The binder covered a broad patch on a Hyphomicrobiales protein annotated as thymidylate synthase, made up of one face of a small β-sheet, its edge strand and a neighboring groove between helices. The effects and structures described here were all predicted by a model and have not been tested experimentally.

Target sequence, possibly a single domain: MDWNPSDHDRVVATGEAVACEFGAGLALLHLKSNVYYSLNGVGAFIWEQIQEPRSILDIRSAVLARYNVDAERCKADVEGLLKGLTEAGLARLHREELV

Starting binder, 83 residues: MIQIFKSLKDFIYFILSQFAEIIKEYEGSPSEEFKELKELYKELEKFLEEEDYDYSLESQIEFVKILKEVEKLKKELKKKKKQ

Folding the sequences together gives this model.
């Protein structure tokens, strides 16, 4: 499936990762797949946002409100992380049905 | 903002590379936390000795426990240095 979400699509963690503090961010451990992730502070913040269903627009807005980053870089980084987590089975994308 | 490790061995190599920074920062410390941290890093090195490492659930749980203790001790070392 091609990764092409809309801003209104929601993302939520699947609960398959073990998360623990790691440096200034988090380690995510997906034991089923033997894949391990080190997230920096911004990545850890995004992970916290998706512990409940959140729209991609809301996730980007939260990052922009908290961090002094360029909006286009933020968009690329947020969507890149969410794509990776979804492909790894650590997050789930819910496509909103719009008119 | 994210680093991905496709195996436990790759992740452990990353953790061990960070240990060199800690050794440099705390070299000569009499701290029990530093001594314990060094022992935990030795435990992590045992995971690298597996040739065909396909994780048992028990080994993965043990790794998680060690990682959590490593991070706890790292935080305690930083607190003591800043006092």
């Amino acid at each position: 499936m091609d990764w092409n979400p809309s801003d209104h699509d929601r993302v939520v963690a699947t609960g398959e990762a073990v998360a623990c503090e790691f440096g200034a961010g988090l380690a995510l451990l997906h034991l089923k797949s033997n894949v391990y992730y080190s997230l920096n502070g911004v990545g850890a913040f995004i992970w916290e946002q998706i512990q409940e269903p959140r729209s991609i627009l809301d996730i980007r807005s939260a990052v922009l409100a908290r961090y002094n980053v360029d909006a286009e870089r933020c968009k690329a980084d947020v969507e890149g992380l969410l794509k990776g987590l979804t492909e790894a089975g650590l997050a789930r994308l819910h496509r909103e049905e719009l008119v | 903002m994210i680093q991905i490790f496709k195996s436990l061995k790759d992740f452990i190599y990353f953790i061990l590379s960070q240990f060199a920074e800690i050794i440099k920062e705390y070299e000569g410390s009499p701290s029990e936390e530093f001594k314990e941290l060094k022992e935990l890093y030795k435990e992590l090195e045992k995971f690298l000795e597996e040739e065909d490492y396909d994780y048992s659930l028990e080994s993965q749980i043990e790794f998680v426990k060690i990682l959590k203790e490593v991070e706890k001790l790292k935080k305690e070392l930083k607190k003591k240095k800043k006092q």

The binder's short N-terminal strand paired with the target's edge strand, Gln3 and Phe5 forming backbone hydrogen bonds to target Ser38 and Tyr36. Met1 and Ile2 reached toward the target's helices, while the binder's first and third helices lay across the sheet. Each design was made from, and compared with, the best so far, termed the working design.

With K6H and Q60Y, the predicted interaction suffered. In the binder's loop, Lys6 had grazed target Asn34, whereas His6 rested on target Val35. On the third helix, Gln60 had hydrogen-bonded to the backbone of target Leu31; Tyr60 lay against target Leu29 and Tyr36 instead. The ring may have displaced binder Phe63, which lost contact with target Leu29.

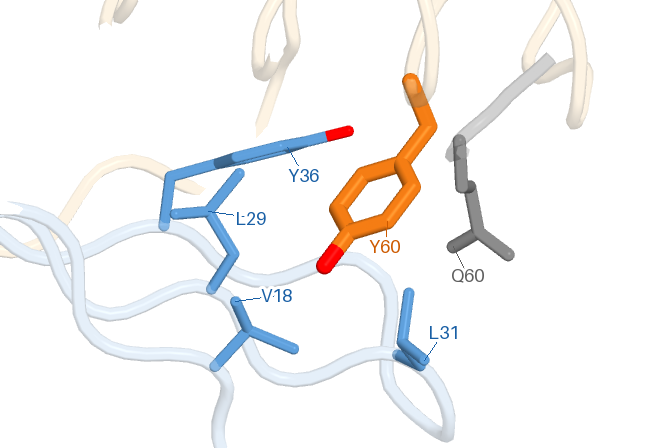
Q60Y beside target Leu29, Leu31 and Tyr36, with the old side chain gray, the new one orange and target residues blue. The close-ups each come from a single predicted structure, whose polar contacts are dashed; only those that persist from model to model count as bonds in the text.

After L8E and Q18L, both in the first helix, modelled binding fell sharply, and no reliable pose emerged. Leu8 had packed against target Tyr36, while Gln18 only brushed target Phe22. A carboxylate in place of that leucine, costly to shield from water, was the likelier cause.

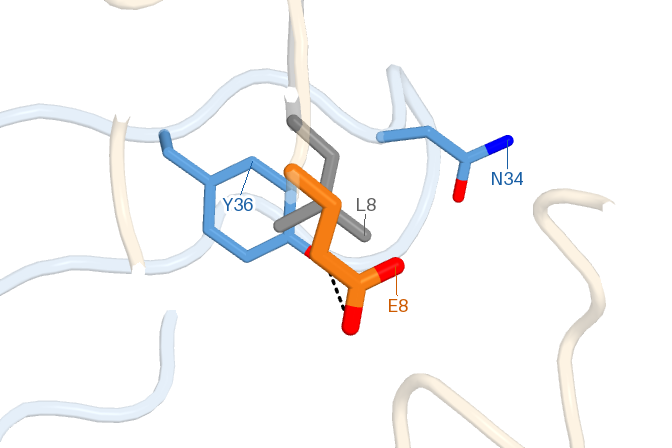
L8E near target Asn34 and Tyr36.

S7L with Y55F was predicted to bind more loosely than the working design. Both loop positions were peripheral: residue 7 skimmed target Tyr36 before and after, and residue 55 made no stable contact either way. Binder Phe11 and Phe14 left target Phe22, but the substituted residues' own contacts did not explain the decline.

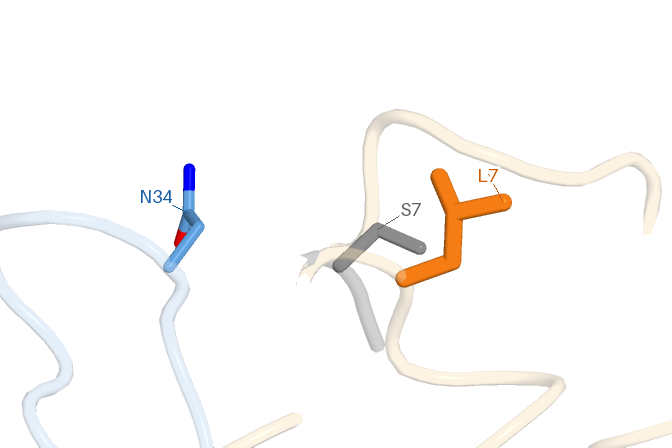
S7L near target Asn34.

The computed interaction weakened with Y55I and E71V. Residue 55 again stayed clear of the target. Glu71, on the third helix, had lain against target Phe22 and hydrogen-bonded to the backbone of target Gly23. Val71 touched target Cys20 and Glu21, but its short, nonpolar side chain could not supply that bond, a plausible source of the loss.

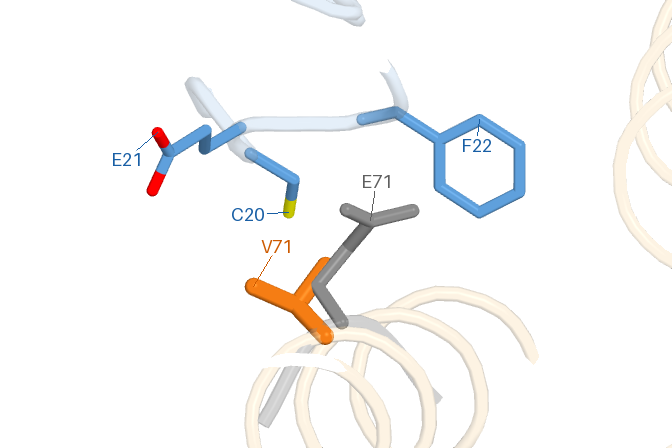
E71V beside target Cys20, Glu21 and Phe22, with the old binder laid onto the new pose.

According to the model, F11W and I15L moved binding downward. In the first helix, Phe11 had spanned target Phe22, Ala27 and Tyr36. Trp11 gave up the first of these, reached target Leu28 and hydrogen-bonded to the backbone of target Tyr37. Leu15, like Ile15, met target Phe22. The larger indole may have fitted less well despite its new bond, although neither substitution was examined alone.

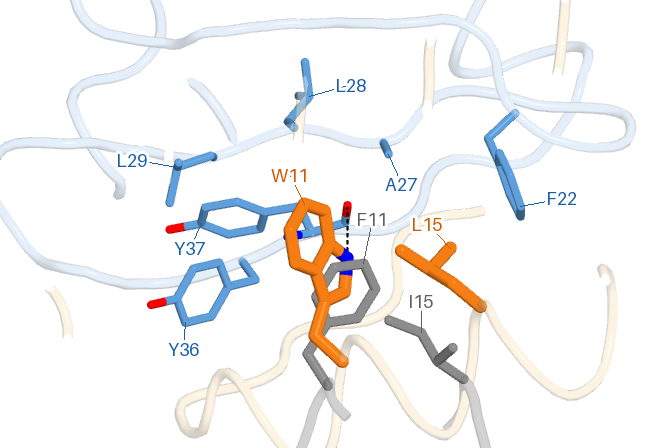
F11W and I15L among target Phe22, Ala27, Leu28, Tyr36 and Tyr37.

Q3N with F14N gave a complex predicted to be looser. Asn3 preserved the strand pairing with target Ser38, as expected of a backbone interaction. In the first helix, Phe14 had packed against target Phe22, whereas Asn14 hydrogen-bonded to target Ser38. That bond may not have repaid the lost aromatic surface.

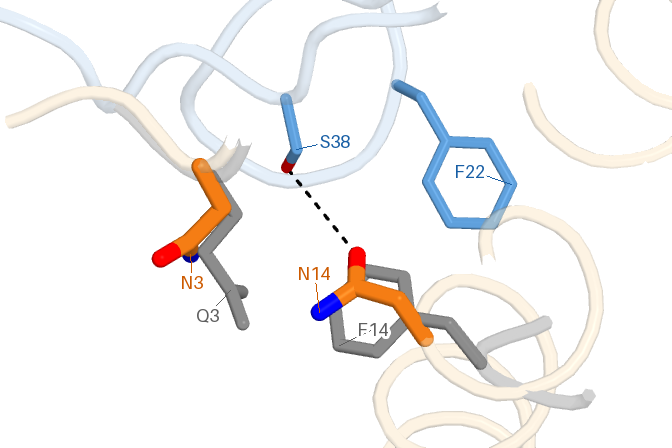
Q3N and F14N with target Phe22 and Ser38.

With F11S and E71A, the predicted interaction suffered severely, and the binder could not be placed with confidence. Serine lacked the ring that had covered target Ala27 and Tyr36, and alanine could not reproduce the side-chain bond to target Gly23. Trimming both helices at once probably removed too much support.

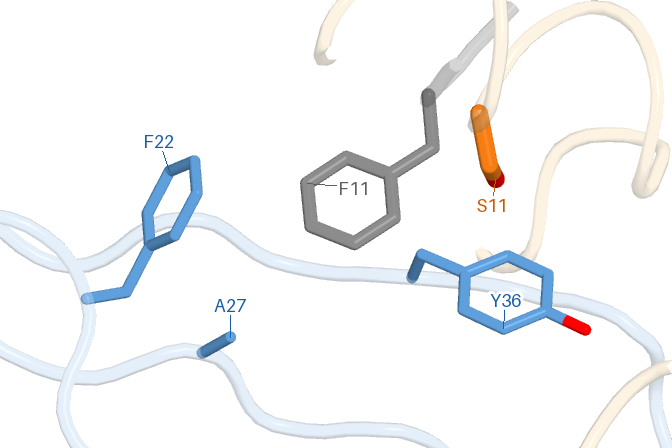
F11S near target Phe22, Ala27 and Tyr36, with the variant laid onto the earlier design's pose.

After I2Y and L8E, modelled binding dropped steeply, again without a dependable pose. Ile2 had occupied a hydrophobic site formed by target Tyr37, Leu39 and Leu81, where a rigid phenol may have been too bulky. This second collapse with Glu8 also strengthened the inference that a charge was poorly tolerated beside target Tyr36.

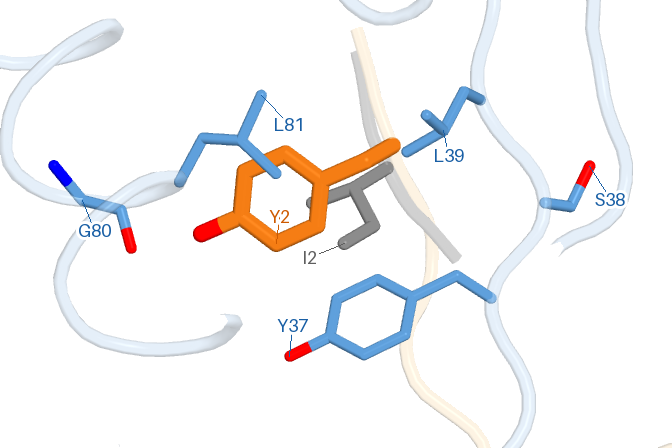
I2Y beside target Tyr37, Leu39, Gly80 and Leu81.

M1F with I4M was expected to bind less tightly. Phe1 retained the backbone bond to target Asn40 and the methionine's contacts in the groove, including target Val42, Ile46 and Leu81. In the strand, Met4 kept the contact of Ile4 with target Tyr37 and added target Val35. These local contacts offered no clear reason for the result.

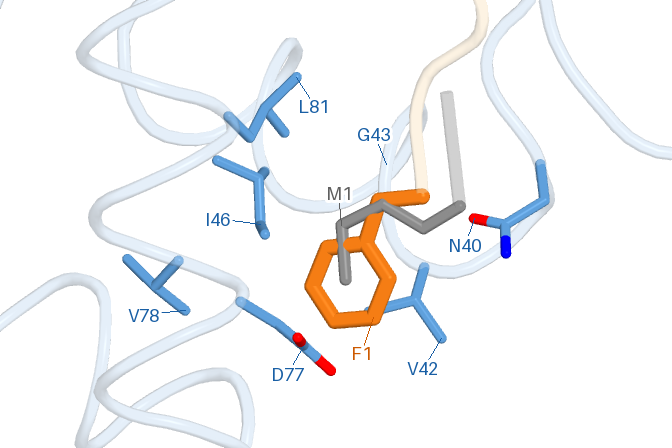
M1F among target Asn40, Val42, Ile46, Asp77 and Leu81.

The predicted interaction benefited from F14H and V64F, which were carried forward as the new working design. Val64, on the third helix, had scarcely reached target Val18 and Leu29. Phe64 packed against both, as well as target Cys20, Ala27 and Tyr36, apparently filling a vacant hydrophobic patch. His14 exchanged target Phe22 for packing and a hydrogen bond with target Ser38. Because Asn14 had made a similar bond in a poorer design, Phe64 was the likelier contributor. The contacts of binder Phe11 with target Phe22 and binder Gln60 with target Leu31 disappeared here too, so their loss was not in itself decisive.

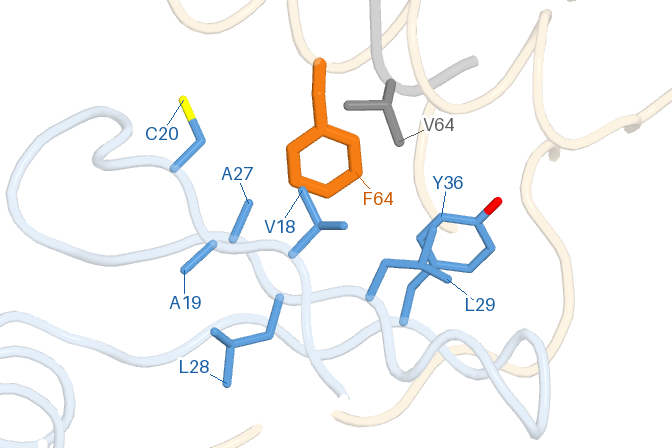
V64F against target Val18, Cys20, Ala27, Leu29 and Tyr36.

In the model, F5P and K74R sent binding far downward and left no trustworthy pose. Phe5 had both packed against target Tyr36 and paired with its backbone. Proline lacks an amide hydrogen and an aromatic ring, so it probably disrupted the strand pairing and the packing together. Lys74, on the third helix, had only grazed target Gly23 and Ala24, making that conservative substitution a less likely cause.

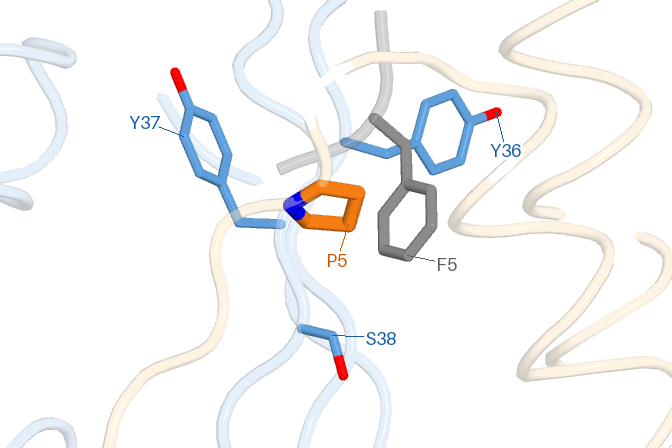
F5P beside target Tyr36, Tyr37 and Ser38.

I2Y with K75G was predicted to bind much more loosely. Tyr2 kept the isoleucine's contacts and added a hydrogen bond to the backbone of target Gly80. Gly75 forfeited the salt bridge from Lys75 to target Glu21 and may also have destabilized the third helix. Both designs containing Tyr2 fared badly, but each carried another potentially damaging substitution.

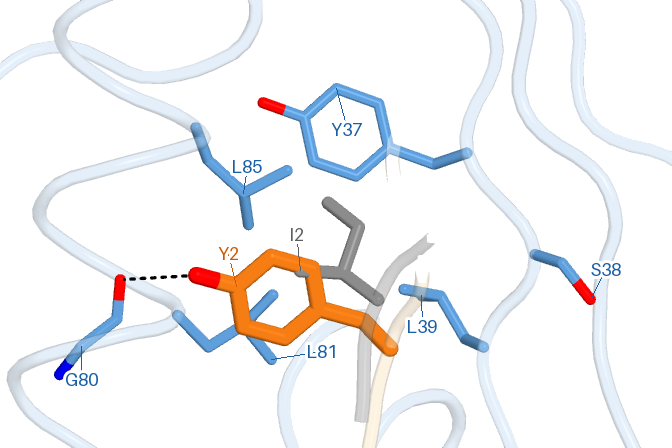
I2Y among target Tyr37, Leu39, Gly80, Leu81 and Leu85.

The computed interaction improved with I2M and E71Q, and both entered the working design. Met2 held target Tyr37, Leu39 and Leu81 and extended to target Gly84, suggesting that a flexible chain suited this site. Gln71 retained the glutamate's packing and its bond to target Gly23. The neutral amide may have relieved repulsion from target Glu21 while keeping the reach and polarity that valine and alanine lacked. The two contributions were not separated.

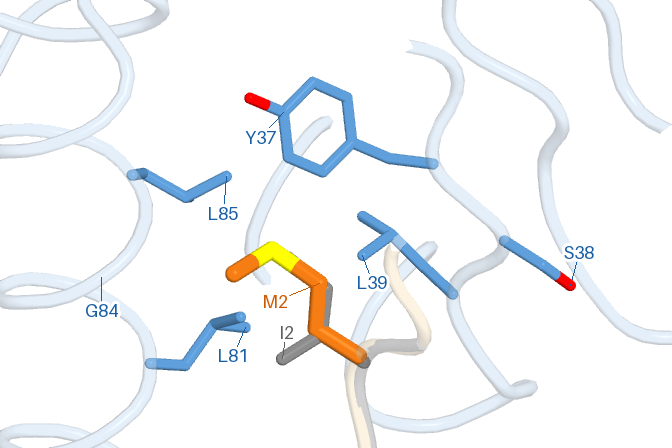
I2M among target Tyr37, Leu39, Leu81, Gly84 and Leu85.

After Q18I and Q60K, modelled binding moved upward, and this became the working design. Gln18 had by then settled against target Phe22, and Ile18 offered that ring a fully nonpolar partner, which also suggested that Leu18 had not caused the earlier collapse. Gln60 had shifted onto target Leu29, with hydrogen bonds to target Asn34 and Tyr36. Lys60 kept all but the tyrosine bond, its long chain apparently suiting a site with both nonpolar and polar neighbors.

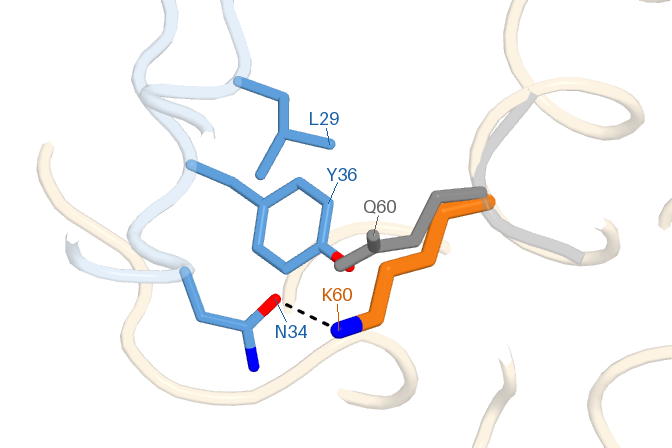
Q60K beside target Leu29, Asn34 and Tyr36.

Y26F with K68R was predicted to be indistinguishable from the working design and was not retained. Residue 26, in the first helix, had no lasting target contact in either form. On the third helix, Arg68 rested on target Cys20 as Lys68 had, and its added bond to the backbone of target Ala19 brought no evident advantage, perhaps because water could satisfy the same groups.

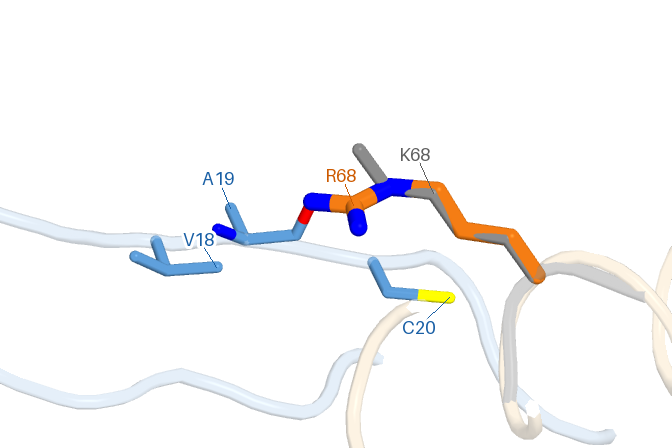
K68R near target Val18, Ala19 and Cys20.

The predicted interaction was essentially unaffected by I4T and I61L, so the working design stood. Thr4 still lay against target Tyr37, presumably because it shares the strand-favoring β-branched shape of isoleucine. Residue 61, on the third helix, only skimmed target Val18 as either isomer.

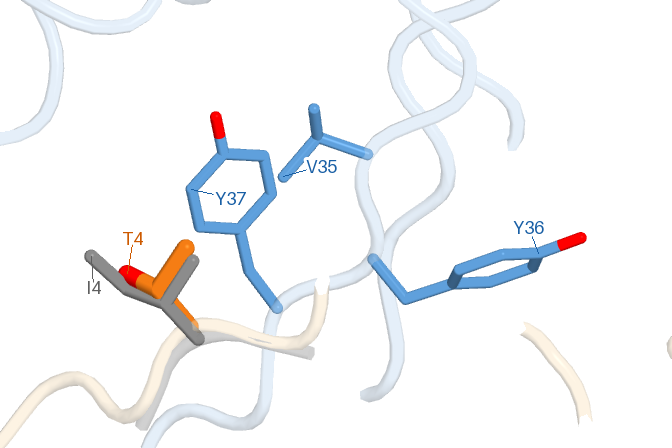
I4T beside target Val35, Tyr36 and Tyr37.

With S7T and L67M, modelled binding moved neither up nor down, and neither substitution was kept. Residue 7 remained at the fringe of target Tyr36. On the third helix, Met67 preserved the leucine's contact with target Phe22 and added target Cys20, while binder Phe11 lost target Tyr37. Either nonpolar side chain appeared adequate at position 67.

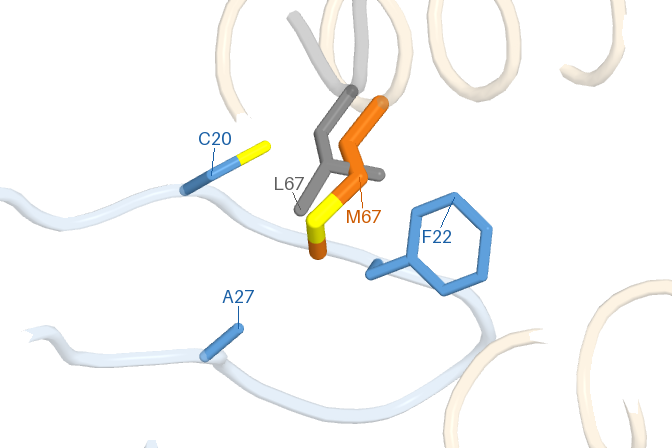
L67M near target Cys20, Phe22 and Ala27.

M1S with L67M was expected to bind about as tightly as the working design, which was left in place. Met67 behaved as before. Ser1 lost the backbone bond to target Asn40 and the packing against target Val42, Gly43 and Leu81, leaving only glancing contacts. Since the previous design had also tolerated Met67, the terminal methionine apparently contributed less than its contacts implied.

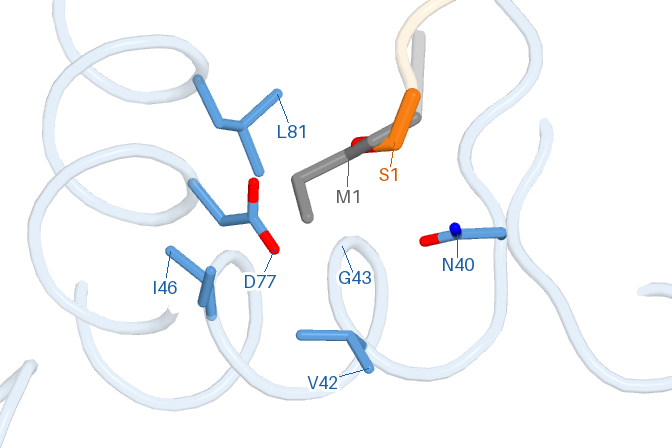
M1S near target Asn40, Val42, Gly43 and Leu81.

The best design overall combined I2M, F14H, Q18I, Q60K, V64F and E71Q. It was predicted to bind far better than the starting design, with a confidently modelled interface.

Final binder: MMQIFKSLKDFIYHILSIFAEIIKEYEGSPSEEFKELKELYKELEKFLEEEDYDYSLESKIEFFKILKEVQKLKKELKKKKKQ

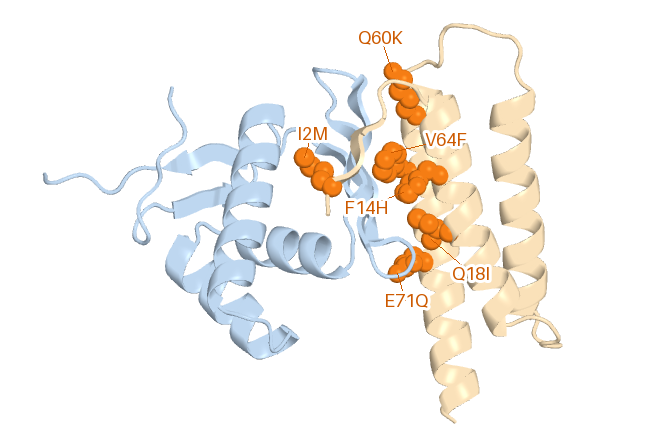
The final complex, with the target pale blue, the binder pale orange and side chains that differ from the start shown as orange spheres.

Taken together, the predictions favored a binder that paired with the target's edge strand through residues 3 and 5 and covered the adjoining sheet with hydrophobic side chains. Phe5, Leu8 and Phe11 gathered around target Tyr36, Phe64 filled the patch by target Val18 and Leu29, and aliphatic residues at 15, 18 and 67 surrounded target Phe22. Flexible methionine was favored at position 2, beside target Leu39 and Leu81. At the polar margins, the favored set was His14 at target Ser38, Lys60 at target Asn34, neutral Gln71 at target Gly23 and Lys75 opposite target Glu21. Position 1 tolerated serine and position 4 threonine.

Although the pairing of substitutions left individual effects uncertain, the predictions argued against proline in the strand, a charge at position 8, serine or tryptophan at 11, tyrosine at 2 or 60, short nonpolar side chains at 71 and glycine at 75. Additional contacts or hydrogen bonds alone did not reliably improve predicted binding.